Designing a minibinder for an arginine-rich toxin surface

A lone tyrosine sits among the arginines of the binding site on this target, a toxin or possibly one domain of it. Strands and loops form the site, which also includes a histidine and a short leucine, alanine and glycine stretch. Every structure and change in binding described here is computed, with nothing measured.

Target sequence: MPTYEVQVRPAAIRALRRIAHADRDRIQAAIGLLAADPRPPNSHRLAGRPAYRVRVGDYRIIYTCDDGLLVIVVVTLGHRRDVYRR

Starting minibinder, 93 residues: MTRKELLKLLLEDFIQNGKKYGYSEQLIKVVEKFAEDFYKVIEKRIDITLEEVEEVFDDWSEELEKNLKKYGISEDDLDDFLIFMNEVLGELE

Backbone model:
Amino acid sequence: MPTYEVQVRPAAIRALRRIAHADRDRIQAAIGLLAADPRPPNSHRLAGRPAYRVRVGDYRIIYTCDDGLLVIVVVTLGHRRDVYRR
Amino acid sequence: MTRKELLKLLLEDFIQNGKKYGYSEQLIKVVEKFAEDFYKVIEKRIDITLEEVEEVFDDWSEELEKNLKKYGISEDDLDDFLIFMNEVLGELE
Repeated sequence: MPTYEVQVRPAAIRALRRIAHADRDRIQAAIGLLAADPRPPNSHRLAGRPAYRVRVGDYRIIYTCDDGLLVIVVVTLGHRRDVYRR
Repeated sequence: MTRKELLKLLLEDFIQNGKKYGYSEQLIKVVEKFAEDFYKVIEKRIDITLEEVEEVFDDWSEELEKNLKKYGISEDDLDDFLIFMNEVLGELE
């Protein structure tokens, strides 16, 4: 399978820094795995949007996936209670 | 258009077309029931505030989070509900 380039937007970088070290490590590992498998079993397409979520415990990683360019963009991430807030 | 009127249009569009947008049928039925109950609460109001909508959406979110089995919805349906509610709030601004 092709390897995707993973880009992380500033909002997601900021969110990651606020998360406790243990959860941050798990989230970073999950982001890394998207490069080899952009739609893992614990992912789901967001209804009404051209984006995906992947679940890591109570956290969500929100990303887009362009199969033509082989690019993943991590748009935002955070706790389920917060991550979908505008 | 009043915020009350716009809210009704957005909720009715979801109820009629949500399946097309990728929402589950069961989530759509839940939102239809919640909307129906809320319409009764605000029936005699000329308009509503964004804060009032945010409060009722938070109440719905909490009810669903605590009672997924009761409503027959999945964790993914709950996430989809949160997405929809935030899109509606953005439209009502």

The binder meets the site mainly through its fourth helix. Each variant is made from the parent, the best design so far, and compared with it. All changes are in the binder.

Problem: What happens on changing aspartate 80 to tyrosine, in the fourth helix?

Solution: The change is predicted to impair binding. Asp80 rests against target Ala47 and forms a salt bridge with target Arg53, whereas the variant cannot be placed reliably. Lost charge or added bulk could be responsible.

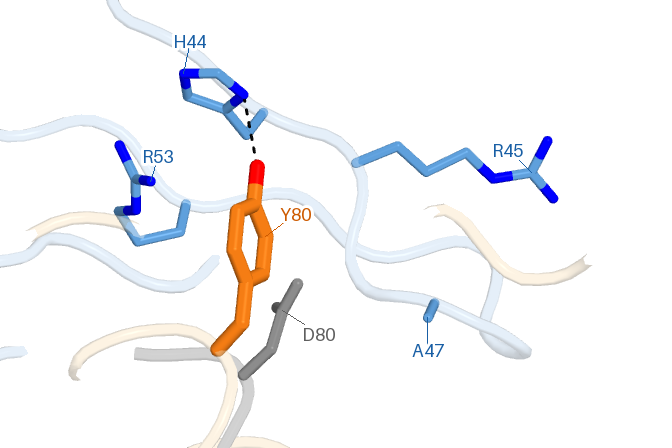
Aspartate 80 to tyrosine, with the old side chain gray, the new one orange, and target His44, Arg45, Ala47 and Arg53 blue. The close-ups each come from a single predicted structure, whose polar contacts are dashed; a bond that most other predictions lack is treated as absent in the text.

Problem: What about glutamate 93 to aspartate, at the binder's tail?

Solution: Predicted binding stays about the same. Neither residue keeps a lasting contact with the target, so the parent stands.

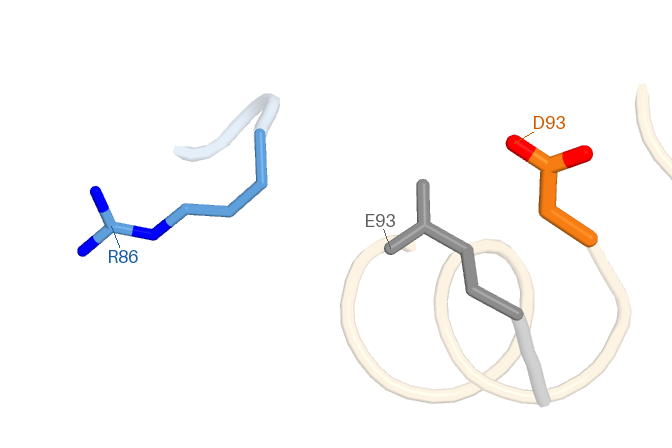
Glutamate 93 to aspartate, with target Arg86.

Problem: What if tyrosine 21 to tryptophan, in the first helix, accompanies glutamate 93 to aspartate?

Solution: The pair makes little difference to predicted binding. Tyr21 forms a hydrogen bond with target Gly48, backbone to backbone, while Trp21 only grazes target Ala47 and Gly48. Position 93 remains unengaged, and neither change is kept.

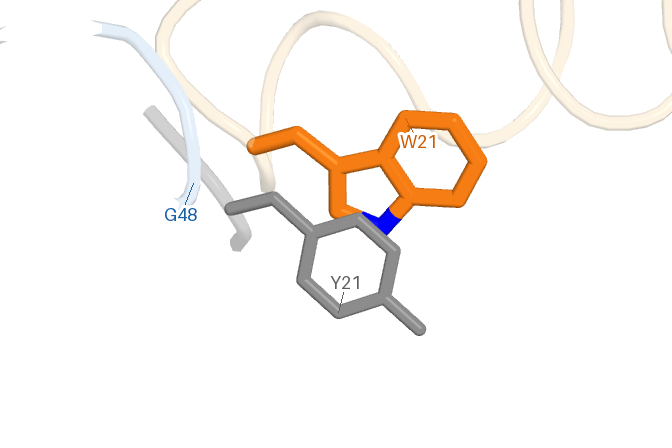
Tyrosine 21 to tryptophan, with target Gly48.

Problem: How does aspartate 79 to tyrosine fare in the fourth helix?

Solution: It is predicted to impair binding. Asp79 forms salt bridges with target Arg53 and Arg60, and both touches and hydrogen-bonds to target Tyr84. The variant has no dependable modelled position, but a large neutral ring seems a poor substitute for a small acid between arginines.

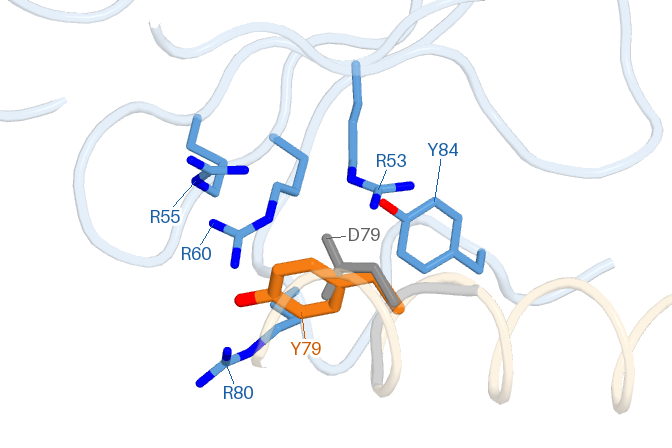
Aspartate 79 to tyrosine, overlaid on the parent's pose, with target Arg53, Arg60 and Tyr84.

Problem: What follows from tyrosine 21 to arginine together with aspartate 76 to leucine?

Solution: Together they are predicted to impair binding. In the parent, Tyr21 bonds to the backbone of target Gly48, while Asp76, in the fourth helix, lies against target His44 and pairs with target Arg53 and Arg55. The variant's placement is uncertain. Losing the acid is a plausible cause, but adding arginine near a positive surface may also matter.

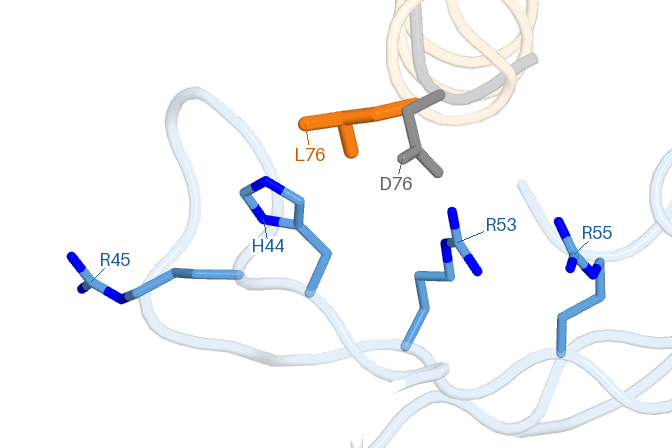
Aspartate 76 to leucine, with target His44, Arg53 and Arg55.

Problem: What does glutamate 93 to glutamine do?

Solution: Binding is predicted to be essentially unchanged. Gln93, like Glu93, finds no stable partner on the target, suggesting that this terminal charge matters little. The starting design remains the parent.

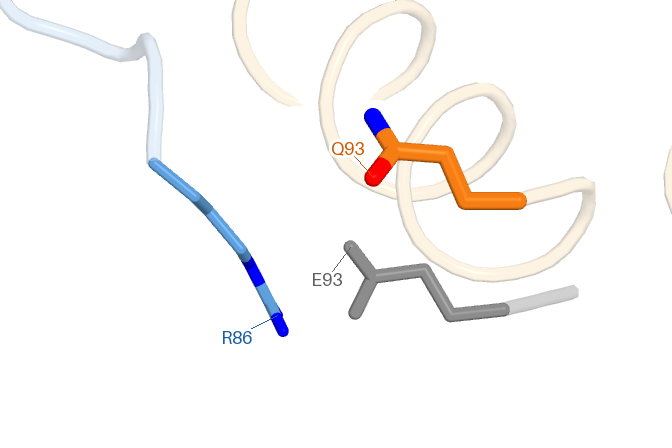
Glutamate 93 to glutamine, with target Arg86.

Problem: How about tyrosine 21 to lysine with asparagine 86 to aspartate?

Solution: Predicted binding holds roughly level. Lys21 merely brushes target Ala47 and Gly48, without the earlier backbone bond. In the fourth helix, Asp86 lies against target Tyr84 and Arg85 as Asn86 does, shifts its hydrogen bond from the backbone of Tyr84 to that of target Arg86, and adds a salt bridge with target Arg49. Gains and losses may cancel, or both may be small. Neither change is kept.

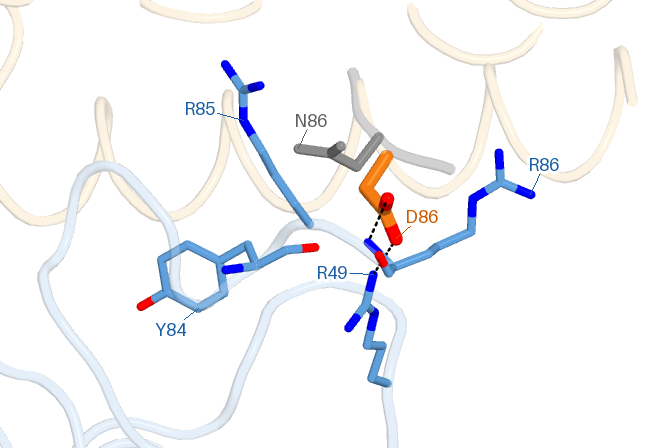
Asparagine 86 to aspartate, with target Arg49, Tyr84, Arg85 and Arg86.

Problem: What comes of changing aspartate 79 to asparagine?

Solution: This change is predicted to impair binding. Asparagine is nearly the same size but cannot form salt bridges with target Arg53 and Arg60, and no trustworthy arrangement of the complex emerges. Taken with the tyrosine variant, this points to charge as a requirement at position 79.

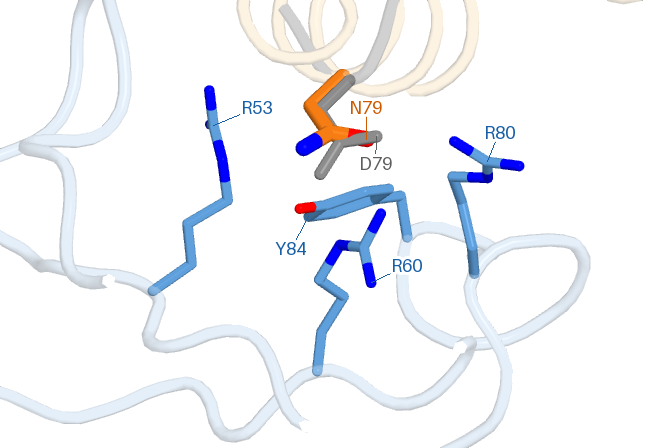
Aspartate 79 to asparagine, overlaid on the parent's pose, with target Arg53, Arg60, Arg80 and Tyr84.

Problem: What if glutamate 62 to tyrosine, in the third helix, joins isoleucine 83 to leucine, in the fourth?

Solution: The combination is predicted to improve binding. Glu62 has no lasting contact, while Tyr62 lightly touches target Arg81, which also gains a hydrogen bond from binder Ser61. Leu83 keeps isoleucine's contact with target Tyr84 but trades target Leu46 for Arg49. A closer fit to the target's loops may be the reason, though neither change can be credited alone. Both pass into the new parent.

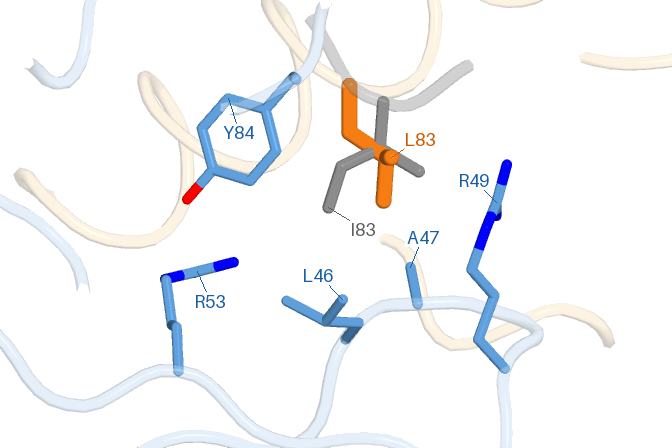
Isoleucine 83 to leucine, with target Leu46, Arg49 and Tyr84.

Problem: What is the effect of glycine 90 to proline, late in the fourth helix?

Solution: It is predicted to improve binding greatly. Gly90 hardly reaches target Arg86, whereas Pro90 rests against it, and binder Leu83 gains contact with target Ala47. The ring probably supplies packing surface and may stiffen the chain at a point where interrupting the helix costs little. This variant becomes the parent.

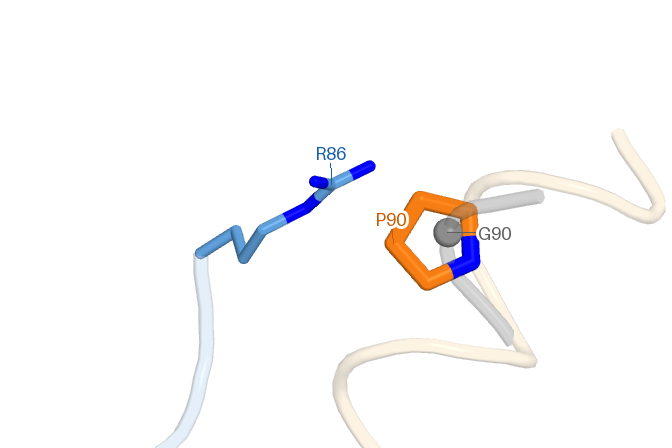
Glycine 90 to proline, with target Arg86.

Problem: How does glutamate 75 to aspartate fare, early in the fourth helix?

Solution: The shorter acid is predicted to improve binding. Asp75 preserves glutamate's salt bridge and backbone hydrogen bond with target Arg80 and adds a salt bridge with target Arg60. Shortening the side chain seems to place the charge where both arginines can share it. The change is carried forward.

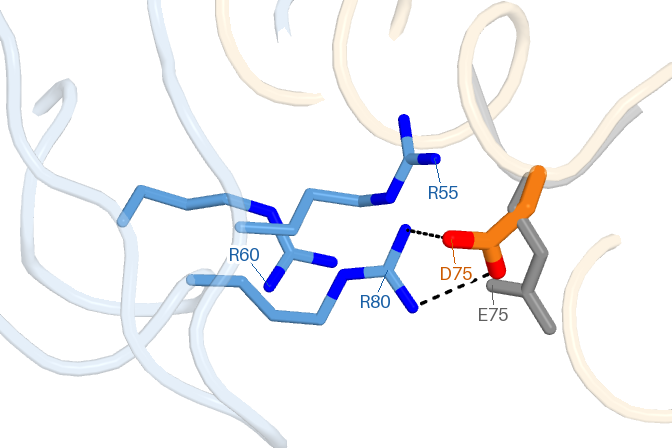
Glutamate 75 to aspartate, with target Arg55, Arg60 and Arg80.

Problem: What about glutamate 87 to aspartate, farther along that helix?

Solution: No appreciable change in binding is predicted. Either acid pairs with target Arg49. Salt bridges appear between binder Asp75 and target Arg55, and between binder Glu91 and target Arg86, yet bring no evident benefit. The parent keeps Glu87.

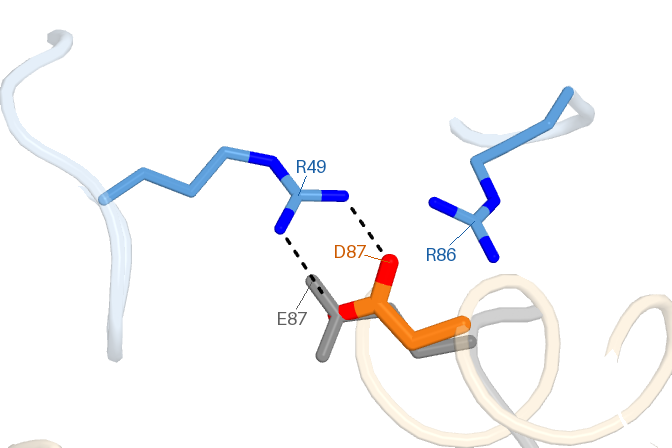
Glutamate 87 to aspartate, with target Arg49 and Arg86.

Problem: What happens with leucine 82 to serine, in the fourth helix?

Solution: Serine is predicted to impair binding severely. Leu82 lies against target Arg80 and Tyr84, while Ser82 reaches only the tyrosine, and binder Ser61 and Tyr62 lose hold of target Arg81. Binder Asp75 and Asp79 gain salt bridges with target Arg55 and Arg53, respectively, but these apparently cannot replace the lost packing.

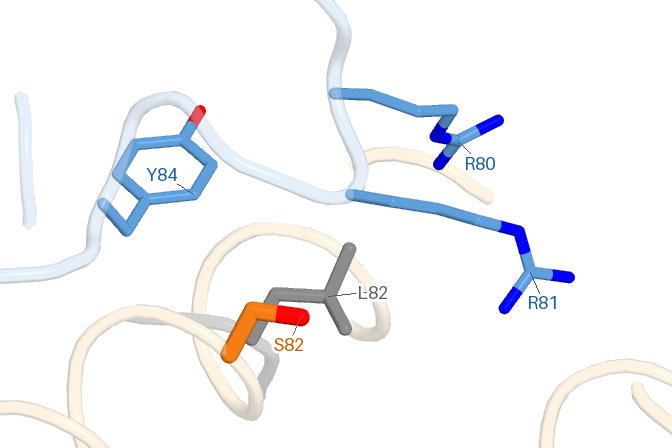
Leucine 82 to serine, with target Arg80, Arg81 and Tyr84.

Problem: What does aspartate 79 to phenylalanine do?

Solution: The change is predicted to impair binding greatly. In the current parent, Asp79 nestles against target Arg53, pairs with target Arg60 and Arg80, and hydrogen-bonds to target Tyr84. The variant cannot be positioned with confidence, probably because phenylalanine offers neither the charge nor the hydrogen bonding.

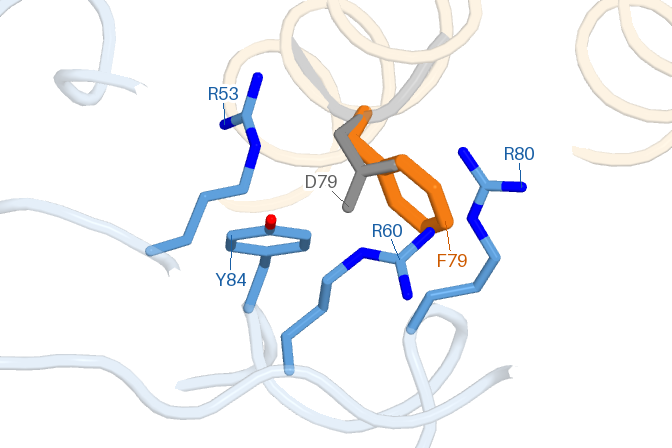
Aspartate 79 to phenylalanine, overlaid on the parent's pose, with target Arg53, Arg60, Arg80 and Tyr84.

Problem: What follows from aspartate 76 to glutamate?

Solution: Predicted binding is much the same. Glu76 retains the contact with target His44, the backbone hydrogen bond to target Arg53 and the salt bridges with target Arg53 and Arg55. Binder Asp75 also picks up Arg55. Position 76 appears to accept either length of acid, and the parent keeps aspartate.

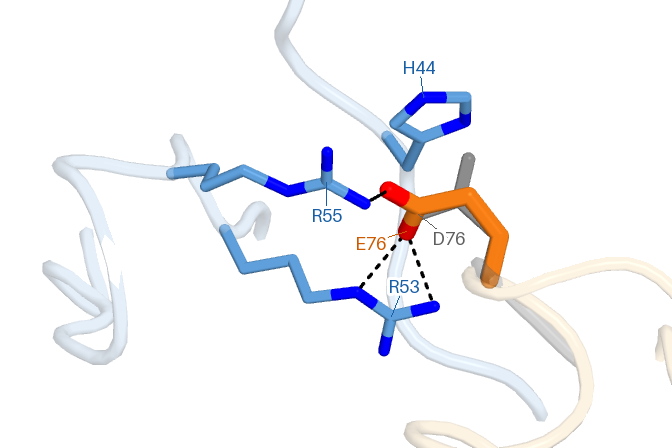
Aspartate 76 to glutamate, with target His44, Arg53 and Arg55.

Problem: What if tyrosine 62 to proline, in the third helix, comes with leucine 78 to glutamate, in the fourth?

Solution: The pair is predicted to impair binding sharply. Pro62 gives up tyrosine's packing against target Arg81, and Glu78 exchanges leucine's packing against target Arg80 for a salt bridge. Binder Glu65 loses its salt bridge with Arg81, and binder Asp75 loses its bridge to target Arg60 and its backbone bond to Arg80, although binder Asp79 gains a bridge to target Arg53. Proline may distort the helix, or the new acid may disturb its neighbours; this variant cannot separate the two.

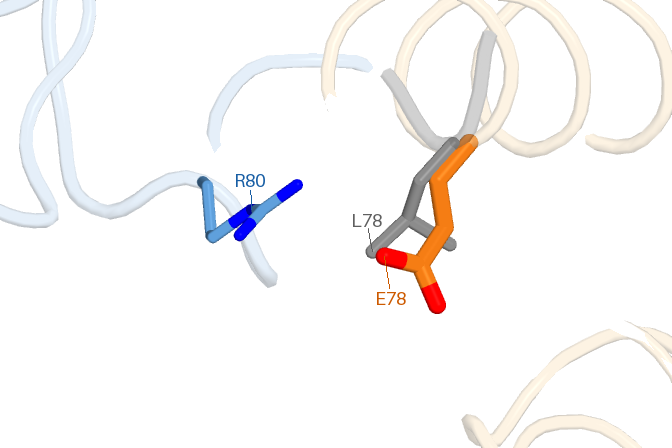
Leucine 78 to glutamate, with target Arg80.

Problem: How does aspartate 79 to tryptophan fare?

Solution: Tryptophan is predicted to impair binding greatly. The acid that links target Arg60, Arg80 and Tyr84 is gone, and the modelled complex is too uncertain to show new contacts. Bulk may contribute, but lost charge is what every replacement here has in common.

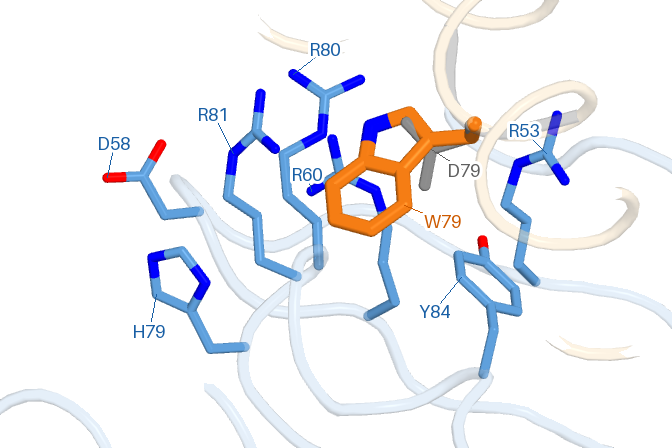
Aspartate 79 to tryptophan, overlaid on the parent's pose, with target Arg53, Arg60, Arg80 and Tyr84.

Problem: What is the effect of serine 61 to aspartate, in the third helix?

Solution: This change is predicted to impair binding severely. Serine's hydrogen bond with target Arg81 becomes a salt bridge, and binder Asp79 gains a bridge to target Arg53, but binder Asp75 loses its bridges to target Arg60 and Arg80. The extra charge may rearrange the arginines at the expense of more useful pairings. The parent keeps Ser61.

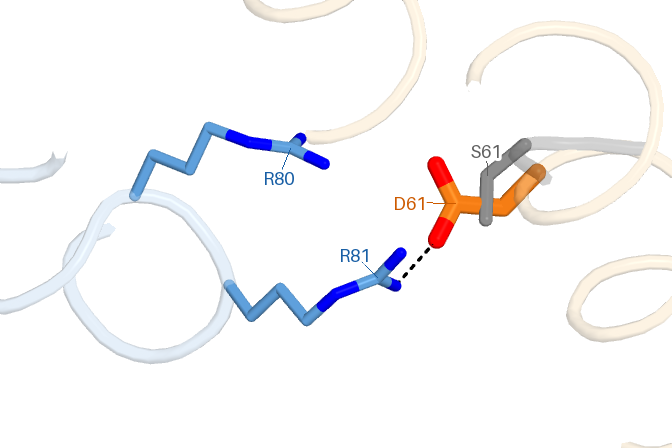
Serine 61 to aspartate, with target Arg80 and Arg81.

The best design overall carries glutamate 62 to tyrosine, glutamate 75 to aspartate, isoleucine 83 to leucine and glycine 90 to proline. Together these are predicted to improve binding greatly over the starting design, and the interface is modelled with confidence.

Final sequence: MTRKELLKLLLEDFIQNGKKYGYSEQLIKVVEKFAEDFYKVIEKRIDITLEEVEEVFDDWSYELEKNLKKYGISDDDLDDFLLFMNEVLPELE

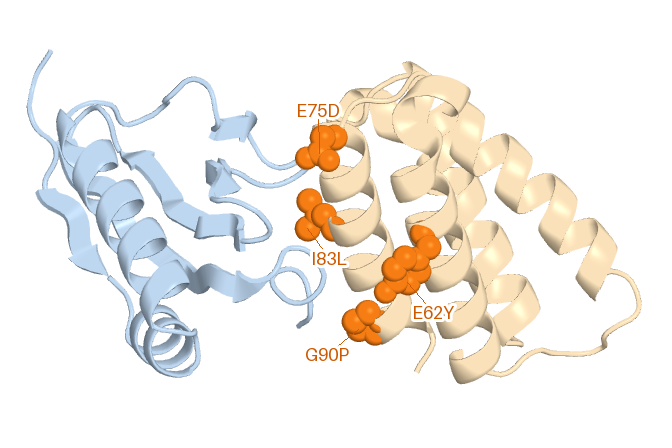
The whole final complex, with the target pale blue, the binder pale orange, and side chains that differ from the start as orange spheres.

For this target, the predictions favor a helix that presents well-placed acids to the arginines. Binder position 79 calls for aspartate, facing target Arg60, Arg80 and Tyr84, and position 75 prefers aspartate to glutamate. Binder Asp80 is worth keeping opposite target Arg53. Either acid serves at position 76, facing target Arg53 and Arg55, and at position 87, facing target Arg49.

The predictions also favor packing around those charges, most clearly from binder Leu82 against target Arg80 and Tyr84, and binder Pro90 against target Arg86. Binder Tyr62, Leu78 and Leu83 fit the same pattern, though their support comes only from paired changes. Neutral serine suits position 61, while position 93 seems indifferent to the changes tried. The things to avoid are replacing the central acids with neutral or aromatic residues, making position 82 small and polar, and assuming that another acid must help simply because an arginine is nearby.